# Mutating a minibinder against a Flammeovirga outer membrane β-barrel protein

Target, an outer membrane protein beta-barrel domain-containing protein from Flammeovirga: MAQKLEIGIGSSGFIPTGNFAQKLTTEFSCGLSLNALYQIPKSPFLIGINFEYSIIDQKTLHHLYRVKEYKSHSNAINFNALFRLMSQQGTLRPFFDIQMGLRSVNTKGDFIFDSYFNHSDKHQNVNMNNSTFLGYGLGGGISIYPNHKFGILLGCNYMGSSNLSFVDEKQIDNQSTQGWDQLLEKGFDKYAQTVQANYFNPFIKLNFTINAGPSYGKK

Starting design, a 92-residue minibinder: DEDDDEEDDDDFDLDEEEQKEYDALLREFFKKAYKISKKYAKKAKKVFKKVAGKDPKTRKKALLLLLEKIVPEAMGEFLELFLEFFEEFYNR

Structure prediction before any mutation:
């Protein structure tokens, strides 16, 4: 049986929408993606996996109790099943994507404590939150194949999710009355709020076609 | 001369009649997908015109509302189109 395997690597954008956008300071950020797709024989359908790592948000906050400066980084990992409908011949090949899977959002904080309290500034990096939830997406675009082995994909997905837990640093700034030692030890889960992670996901990918068995087409 | 370049470029391992059917089905799918894209691009353009000349915060809120309402409707139409294509492709 002749088979066609496609390996894609690319860069993507992250443009949050809705209530998720209101929790973030970043309006646009970037990610990297890697996919492997198998062409279902005698069809324009491909199925496989898509992995994406993206930066979601970066924040700097001041005026926390006894904290000189706080920086946070929120990142996401997506591990999705990817289903693609795509023209399999010609130079210009439109495509349509459906994906679903698991998404993990991690927030880390970097704290600089006031020198007046400890006699010197102290840096501390902590994992503030990690939430794993269901993600899904729908999208498409245009690809250009100057030859049968290599293509360039330009597209956009709209990504949605089930409910996730995401730390709202504004709650920390306004309501923390506890010592930071206790908060760093016990975690930040009480400041987490439920939100859906909805976003636009424009992308560009380099796509490489690998024949996994005997030749099956006219080429 | 206008020609059917999709038939000439089909790389599927099918007989010629099956190949022509699948190319026609796929061409129709993407033509309908393009029409859906145009429909919702016009709706998006209307929202932009309504808020043109407003302050940046008002424009940003209108863009976010657009994306939360119009985009889900568009995604529903694209998904319905895909399911229709999938059924036609496997039911022949």
């Amino acid at each position: 049986m002749a088979q066609k395997l496609e390996i894609g690597i690319g860069s993507s954008g992250f443009i949050p929408t809705g209530n998720f956008a209101q929790k973030l300071t970043t309006e646009f950020s970037c990610g990297l993606s890697l996919n492997a797709l198998y062409q279902i024989p005698k069809s324009p359908f491909l199925i496989g996996i898509n992995f994406e790592y993206s930066i979601i948000d970066q924040k700097t906050l001041h005026h926390l109790y006894r904290v000189k400066e706080y920086k946070s980084h929120s990142n996401a990992i997506n591990f999705n099943a990817l289903f693609r409908l795509m023209s399999q011949q010609g130079t210009l090949r439109p495509f349509f994507d459906i994906q679903m899977g698991l998404r993990s959002v991690n927030t880390k904080g970097d704290f600089i404590f006031d020198s007046y309290f400890n006699h010197s500034d102290k840096h501390q990096n902590v994992n503030m939150n990690n939430s794993t939830f269901l993600g899904y997406g729908l999208g498409g675009g245009i690809s250009i194949y100057p030859n049968h082995k290599f293509g360039i994909l330009l597209g956009c997905n709209y990504m949605g999710s089930s409910n996730l837990s995401f730390v709202d640093e504004k709650q920390i700034d306004n309501q923390s009355t506890q010592g930071w030692d206790q908060l760093l030890e016990k975690g930040f889960d009480k400041y987490a709020q439920t939100v859906q992670a909805n976003y636009f996901n424009p992308f560009i990918k380099l796509n490489f076609t690998i024949n996994a068995g005997p030749s099956y087409g006219k080429k | 001369d206008e020609d059917d370049d999709e038939e000439d470029d089909d790389d599927f391992d099918l007989d010629e009649e099956e190949q022509k059917e699948y190319d026609a089905l796929l061409r129709e799918f993407f033509k309908k997908a393009y029409k859906i894209s145009k429909k919702y691009a016009k709706k998006a353009k209307k929202v932009f015109k309504k808020v043109a000349g407003k302050d940046p915060k008002t424009r940003k809120k209108a863009l976010l509302l657009l994306l939360e309402k119009i985009v889900p409707e568009a995604m529903g139409e694209f998904l319905e189109l895909f399911l229709e294509f999938f059924e036609e492709f496997y039911n022949r």

The site centred on a hydrophobic face of the target's strands, including F45, L85, F96, L138, Y158 and F200. The binder's first helix lay against it through L26, F29 and F30, and its second through residues from V71 to Y90. At the edges, binder L14 met the loop carrying target K42, while binder K60 formed a salt bridge with target E27. All structures and binding effects described here were computed, not measured.

## F78W and F85Y

With F78W and F85Y, predicted binding was far weaker, and the starting design was kept. In the second helix, binder F78 had rested on target F96, and binder F85 on target P44, F45 and L85. The mutant could not be placed reliably. Extra bulk or polarity may have suited this greasy surface poorly, but neither mutation was tested alone.

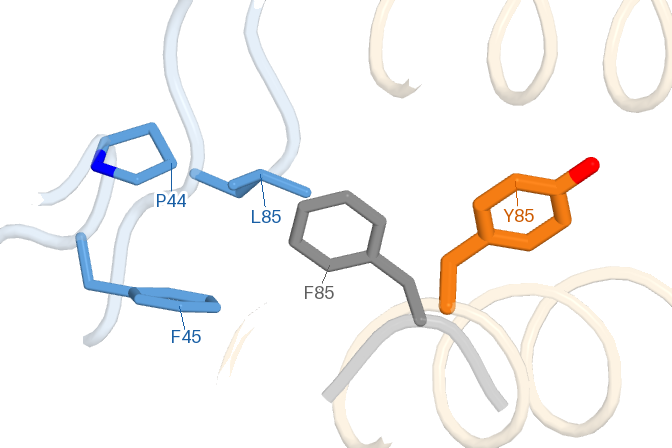
F85Y near target P44, F45 and L85, with the old side chain in gray, the new one in orange and target residues in blue. Dashes in these pictures mark polar contacts in a single prediction; the text goes by what most predictions agree on, which may be fewer bonds.

## Y22Q

Y22Q greatly increased predicted affinity, giving the best design so far. The tyrosine in the binder's first helix had only grazed target K42, whereas glutamine settled against target S43 and P44. A slimmer, flexible polar side chain probably fitted this loop better than a rigid ring.

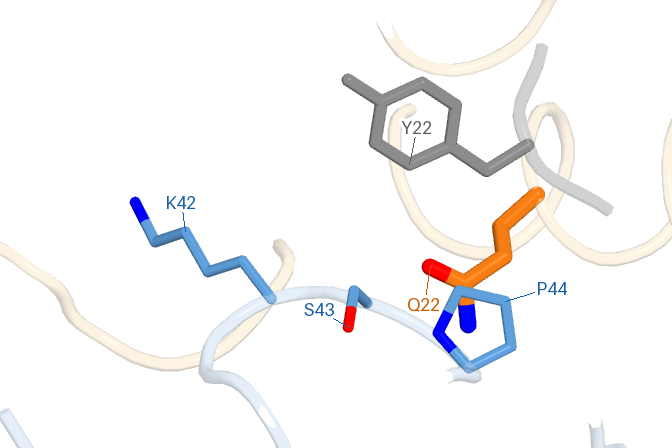
Y22Q beside target K42, S43 and P44.

## F86M and F89A

The F86M, F89A mutant was inferior by the score and was dropped. Near the end of the second helix, binder M86 still touched target F45, but A89 gave up the ring's contacts with target S43, P44 and F45. Binder F82, F85 and Y90 also lost contacts, although K60 gained packing against target E27. Thinning the aromatic cluster may have loosened this end.

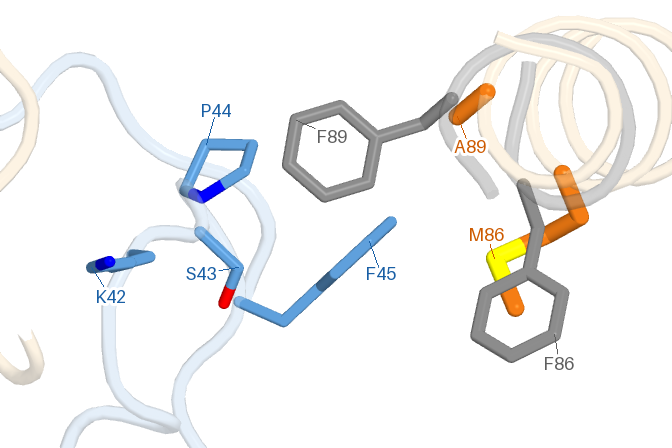
F89A and F86M with target K42, S43, P44 and F45.

## Q22E, D23E and F86L

Together, Q22E, D23E and F86L were expected to hurt binding, and none was retained. Binder E22 stayed on target S43 and P44, and binder L86 on target F45. Binder E23 even formed a hydrogen bond with target Q89, which aspartate had scarcely reached. However, the binder shifted and its F85 left target P44, perhaps outweighing the new bond.

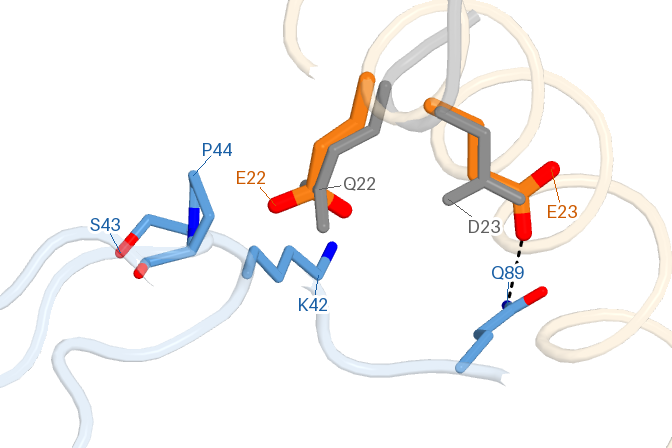
Q22E and D23E with target K42, S43, P44 and Q89.

## L26F

Predicted affinity decreased sharply with L26F, so leucine stayed. This first-helix residue had nestled against target P44 and L85, and with phenylalanine no dependable binding arrangement emerged. Since both side chains are hydrophobic, size or shape was the likely problem.

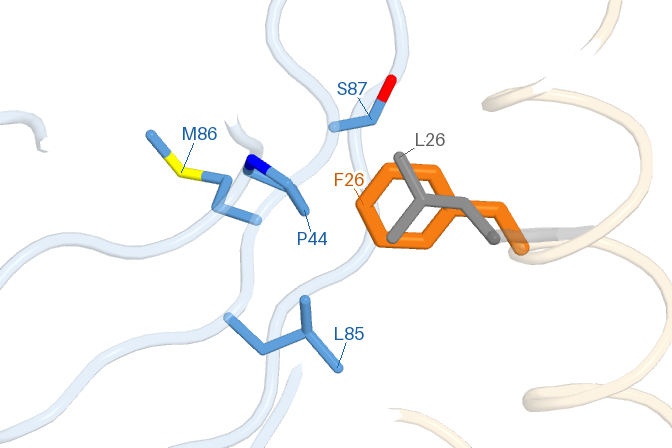
L26F near target P44, L85, M86 and S87.

## F30M and L64S

Combining F30M with L64S made predicted binding much weaker, and the pair was discarded. Binder F30 had covered target P94 and F95, while L64, in the binder's second helix, had no consistent partner. The mutant's position on the target was uncertain. Losing the ring's flat packing surface was one plausible cause, and serine's poor helix-forming tendency another.

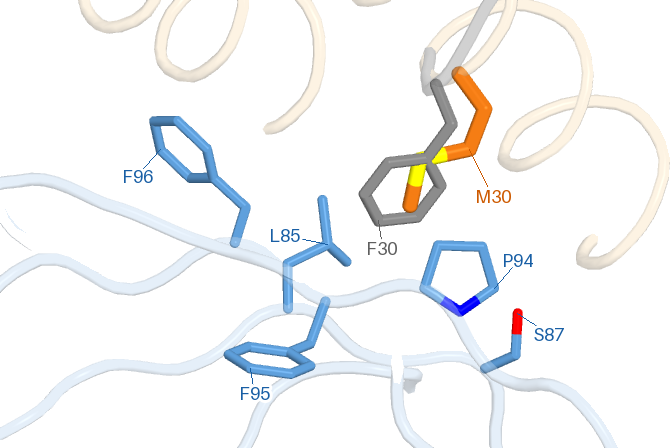
F30M with target L85, S87, P94, F95 and F96.

## E7N and L64A

The E7N, L64A mutant was superior by the score, and both mutations joined Y22Q in the best design so far. E7, in the binder's acidic opening loop, had brushed target K218 and K219. Neither N7 nor A64 held a lasting target contact, so the contacts did not explain the gain.

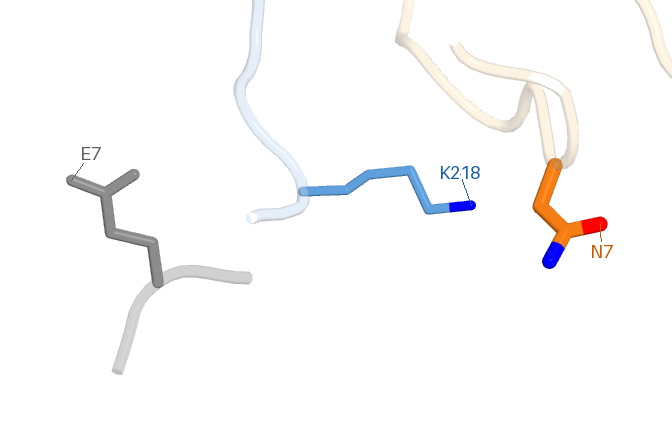
E7N near target K218, with the old binder overlaid on the new pose.

## D10A

D10A left predicted affinity about the same and was not adopted. Neither side chain at this binder loop position engaged the target consistently. Added packing elsewhere, of binder K60 on target E27 and binder V71 on target F200, brought no clear benefit.

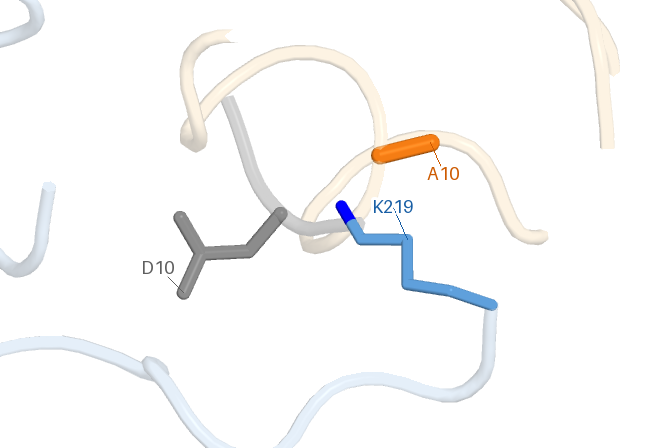
D10A near target K219, with the old binder overlaid on the new pose.

## N7D, D8Q and P72N

Predicted binding was stronger with N7D, D8Q and P72N, and all were carried forward. Binder D7 and Q8 had no stable target partners, and D8's faint contact with target K218 disappeared. In the second helix, N72 lightly touched target Y158, where proline had made no regular contact.

Elsewhere, binder A64 gained a backbone-to-backbone hydrogen bond with target G18, binder L65 leaned on the same glycine, and binder V71 met target F200. Removing a helix-distorting proline may have let this segment seat better, though P72N was not isolated.

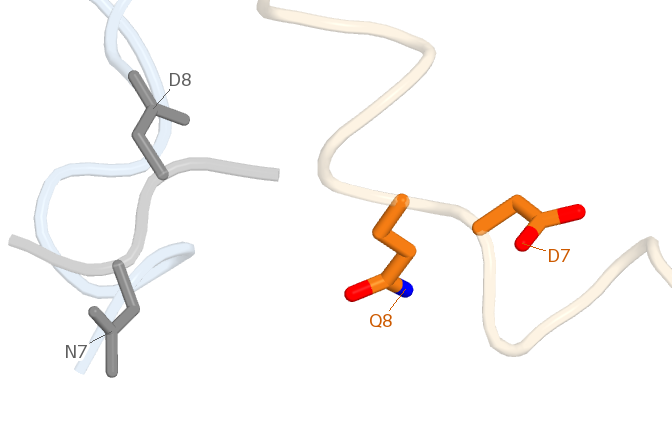
D8Q and N7D, with the old binder overlaid on the new pose and no target residue close enough to draw.

## D10N and D23N

The D10N, D23N mutant was roughly level by the score, leaving the best design so far unchanged. Binder position 10 still lacked a firm contact. In the first helix, N23 turned a glancing contact with target Q89 into a hydrogen bond, which may have offered little over bonding to water.

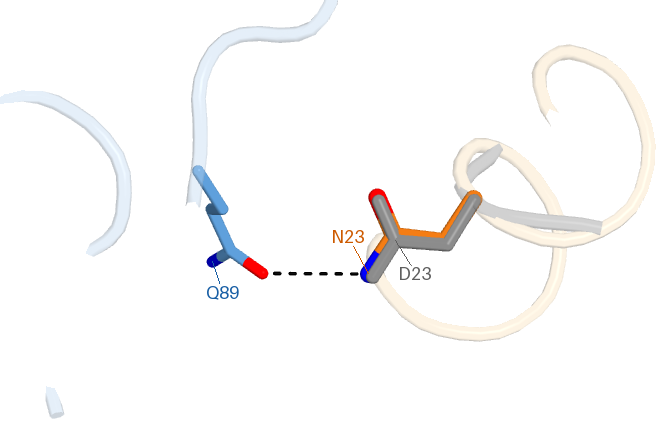
D23N beside target Q89.

## M75S and F78L

M75S with F78L made little difference to predicted binding and was not kept. Binder S75 retained methionine's contact with target L138 but not with Y158, and binder L78 replaced the ring against target F96. This stretch of the second helix apparently tolerated smaller side chains.

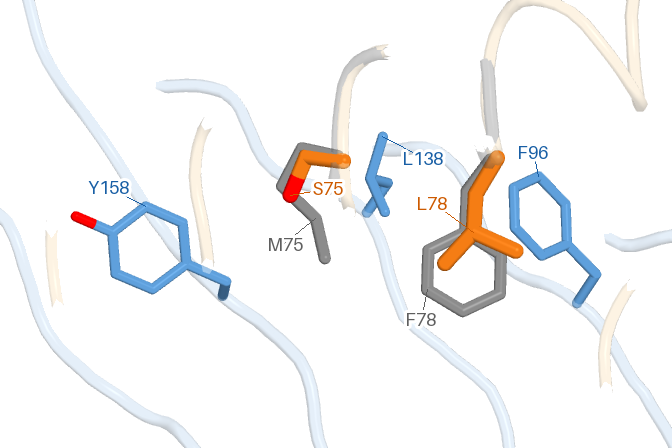
M75S and F78L with target F96, L138 and Y158.

## F29W, F30P and E68K

The combination of F29W, F30P and E68K was expected to hurt binding severely and was rejected. Binder F29 had lain on target L85 and F96, and binder F30 on target P94 and F95. Binder E68 had touched target G18 and hydrogen-bonded to target N198. No trustworthy placement remained. A larger ring, a proline in the first helix and a charge reversal could each have contributed.

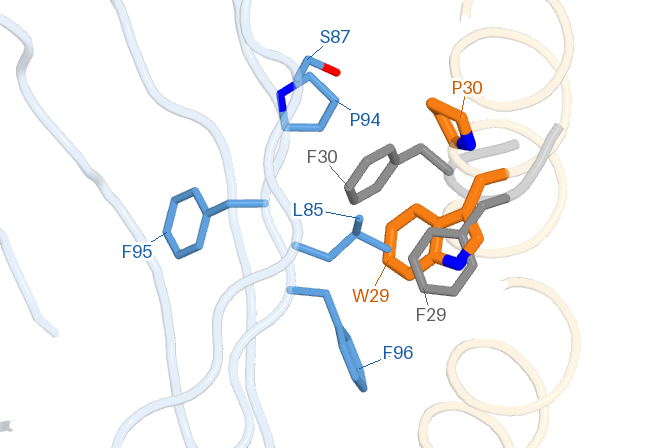
F29W and F30P near target L85, S87, P94, F95 and F96, with the mutant overlaid on the earlier design's pose.

## L14Q and V71I

L14Q and V71I decreased predicted affinity and were set aside. In the binder's loop, Q14 lost leucine's packing against target K42, while binder I71 kept valine's partners, target Y158 and F200. Binder A64 and L65 also let go of target G18, and binder F12 of target M1. The loss may therefore have reflected a looser grip at both edges of the site.

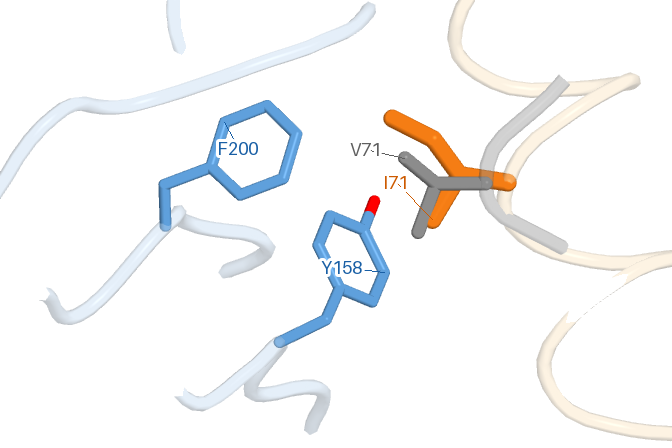
V71I against target Y158 and F200.

## K60R and M75N

K60R and M75N were expected to help binding, and this mutant became the best design so far. In the second helix, K60 had by then only skimmed target Q22, L24 and E27. Arginine hydrogen-bonded to the backbone of target A21 and L24, and packed against target E27 with a salt bridge. Binder N75 kept target L138 but lost Y158. Binder L67 gained target F200, and binder F12 moved from target M1 to A2.

Arginine's broad, charged tip can donate several hydrogen bonds at once, plausibly suiting this loop, but its effect was not separated from that of M75N.

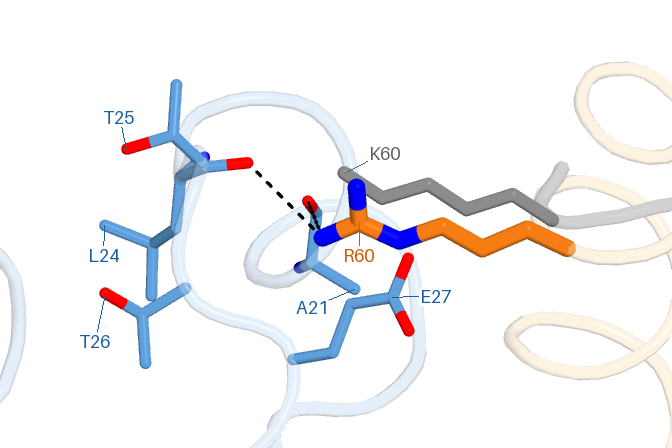
K60R with target A21, L24, T25, T26 and E27.

## D1G and F89Y

Predicted affinity was essentially unchanged by D1G and F89Y, and neither was taken forward. The binder's first residue had no persistent contact in either form. Binder Y89 preserved packing on target S43, P44 and F45 and added a hydrogen bond to the backbone of target K42. Possibly offsetting this, binder F12 lost target P41 and binder F85 lost target P44.

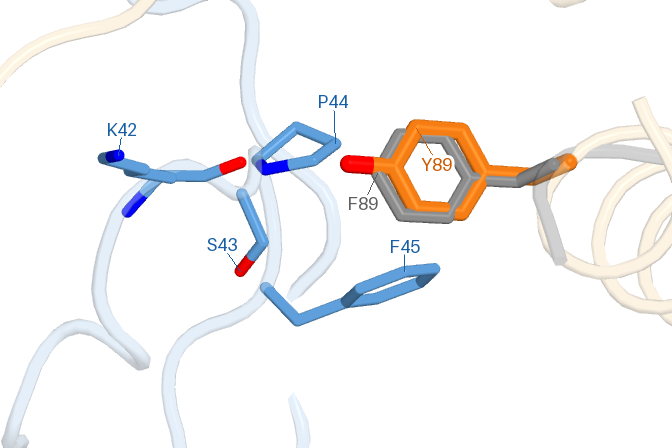
F89Y beside target K42, S43, P44 and F45.

## D10A in the R60 background

Tried on the updated design, D10A was expected neither to help nor to hurt, so aspartate remained. Both versions of this binder loop residue merely grazed target K42, consistent with a minor role.

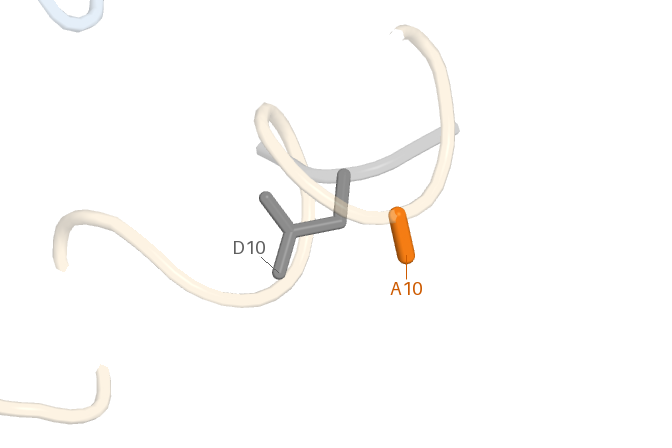
D10A, with no target residue close enough to draw.

## The final design and what the predictions favored

The best design overall carried E7D, D8Q, Y22Q, K60R, L64A, P72N and M75N. Its interface was modelled with confidence, and its predicted binding was far stronger than the starting design's.

Final sequence: DEDDDEDQDDDFDLDEEEQKEQDALLREFFKKAYKISKKYAKKAKKVFKKVAGKDPKTRRKALALLLEKIVNEANGEFLELFLEFFEEFYNR

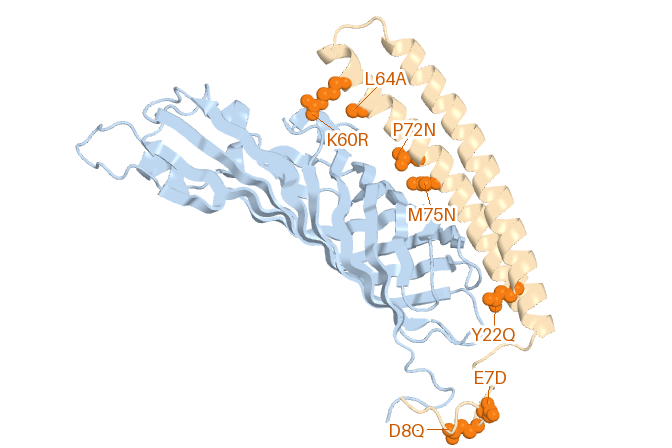
The whole final complex, with the target in pale blue, the binder in pale orange and side chains that differ from the start as orange spheres.

The predictions favored a hydrophobic core with well-fitted polar edges. Binder L26, F29 and F30 covered the region around target L85, while binder F82, F85, F86, F89 and Y90 clustered on target F45. At the edges, the preferred binder had glutamine at 22 against target S43 and P44, arginine at 60 facing target E27, and its backbone at 64 close to target G18. It retained L14, E68 and V71 and lacked proline at 72. Binder positions 75 and 78 accepted smaller residues, and position 10 mattered little.

The clearest change to avoid was phenylalanine at binder position 26. Combined mutations also argued, less directly, against tryptophan at 29 or 78 and against removing the rings at 30, 86 and 89. Extra hydrogen bonds to target Q89 or K42 brought no net predicted gain in the mutants that made them, so preserving the core packing appeared to matter more.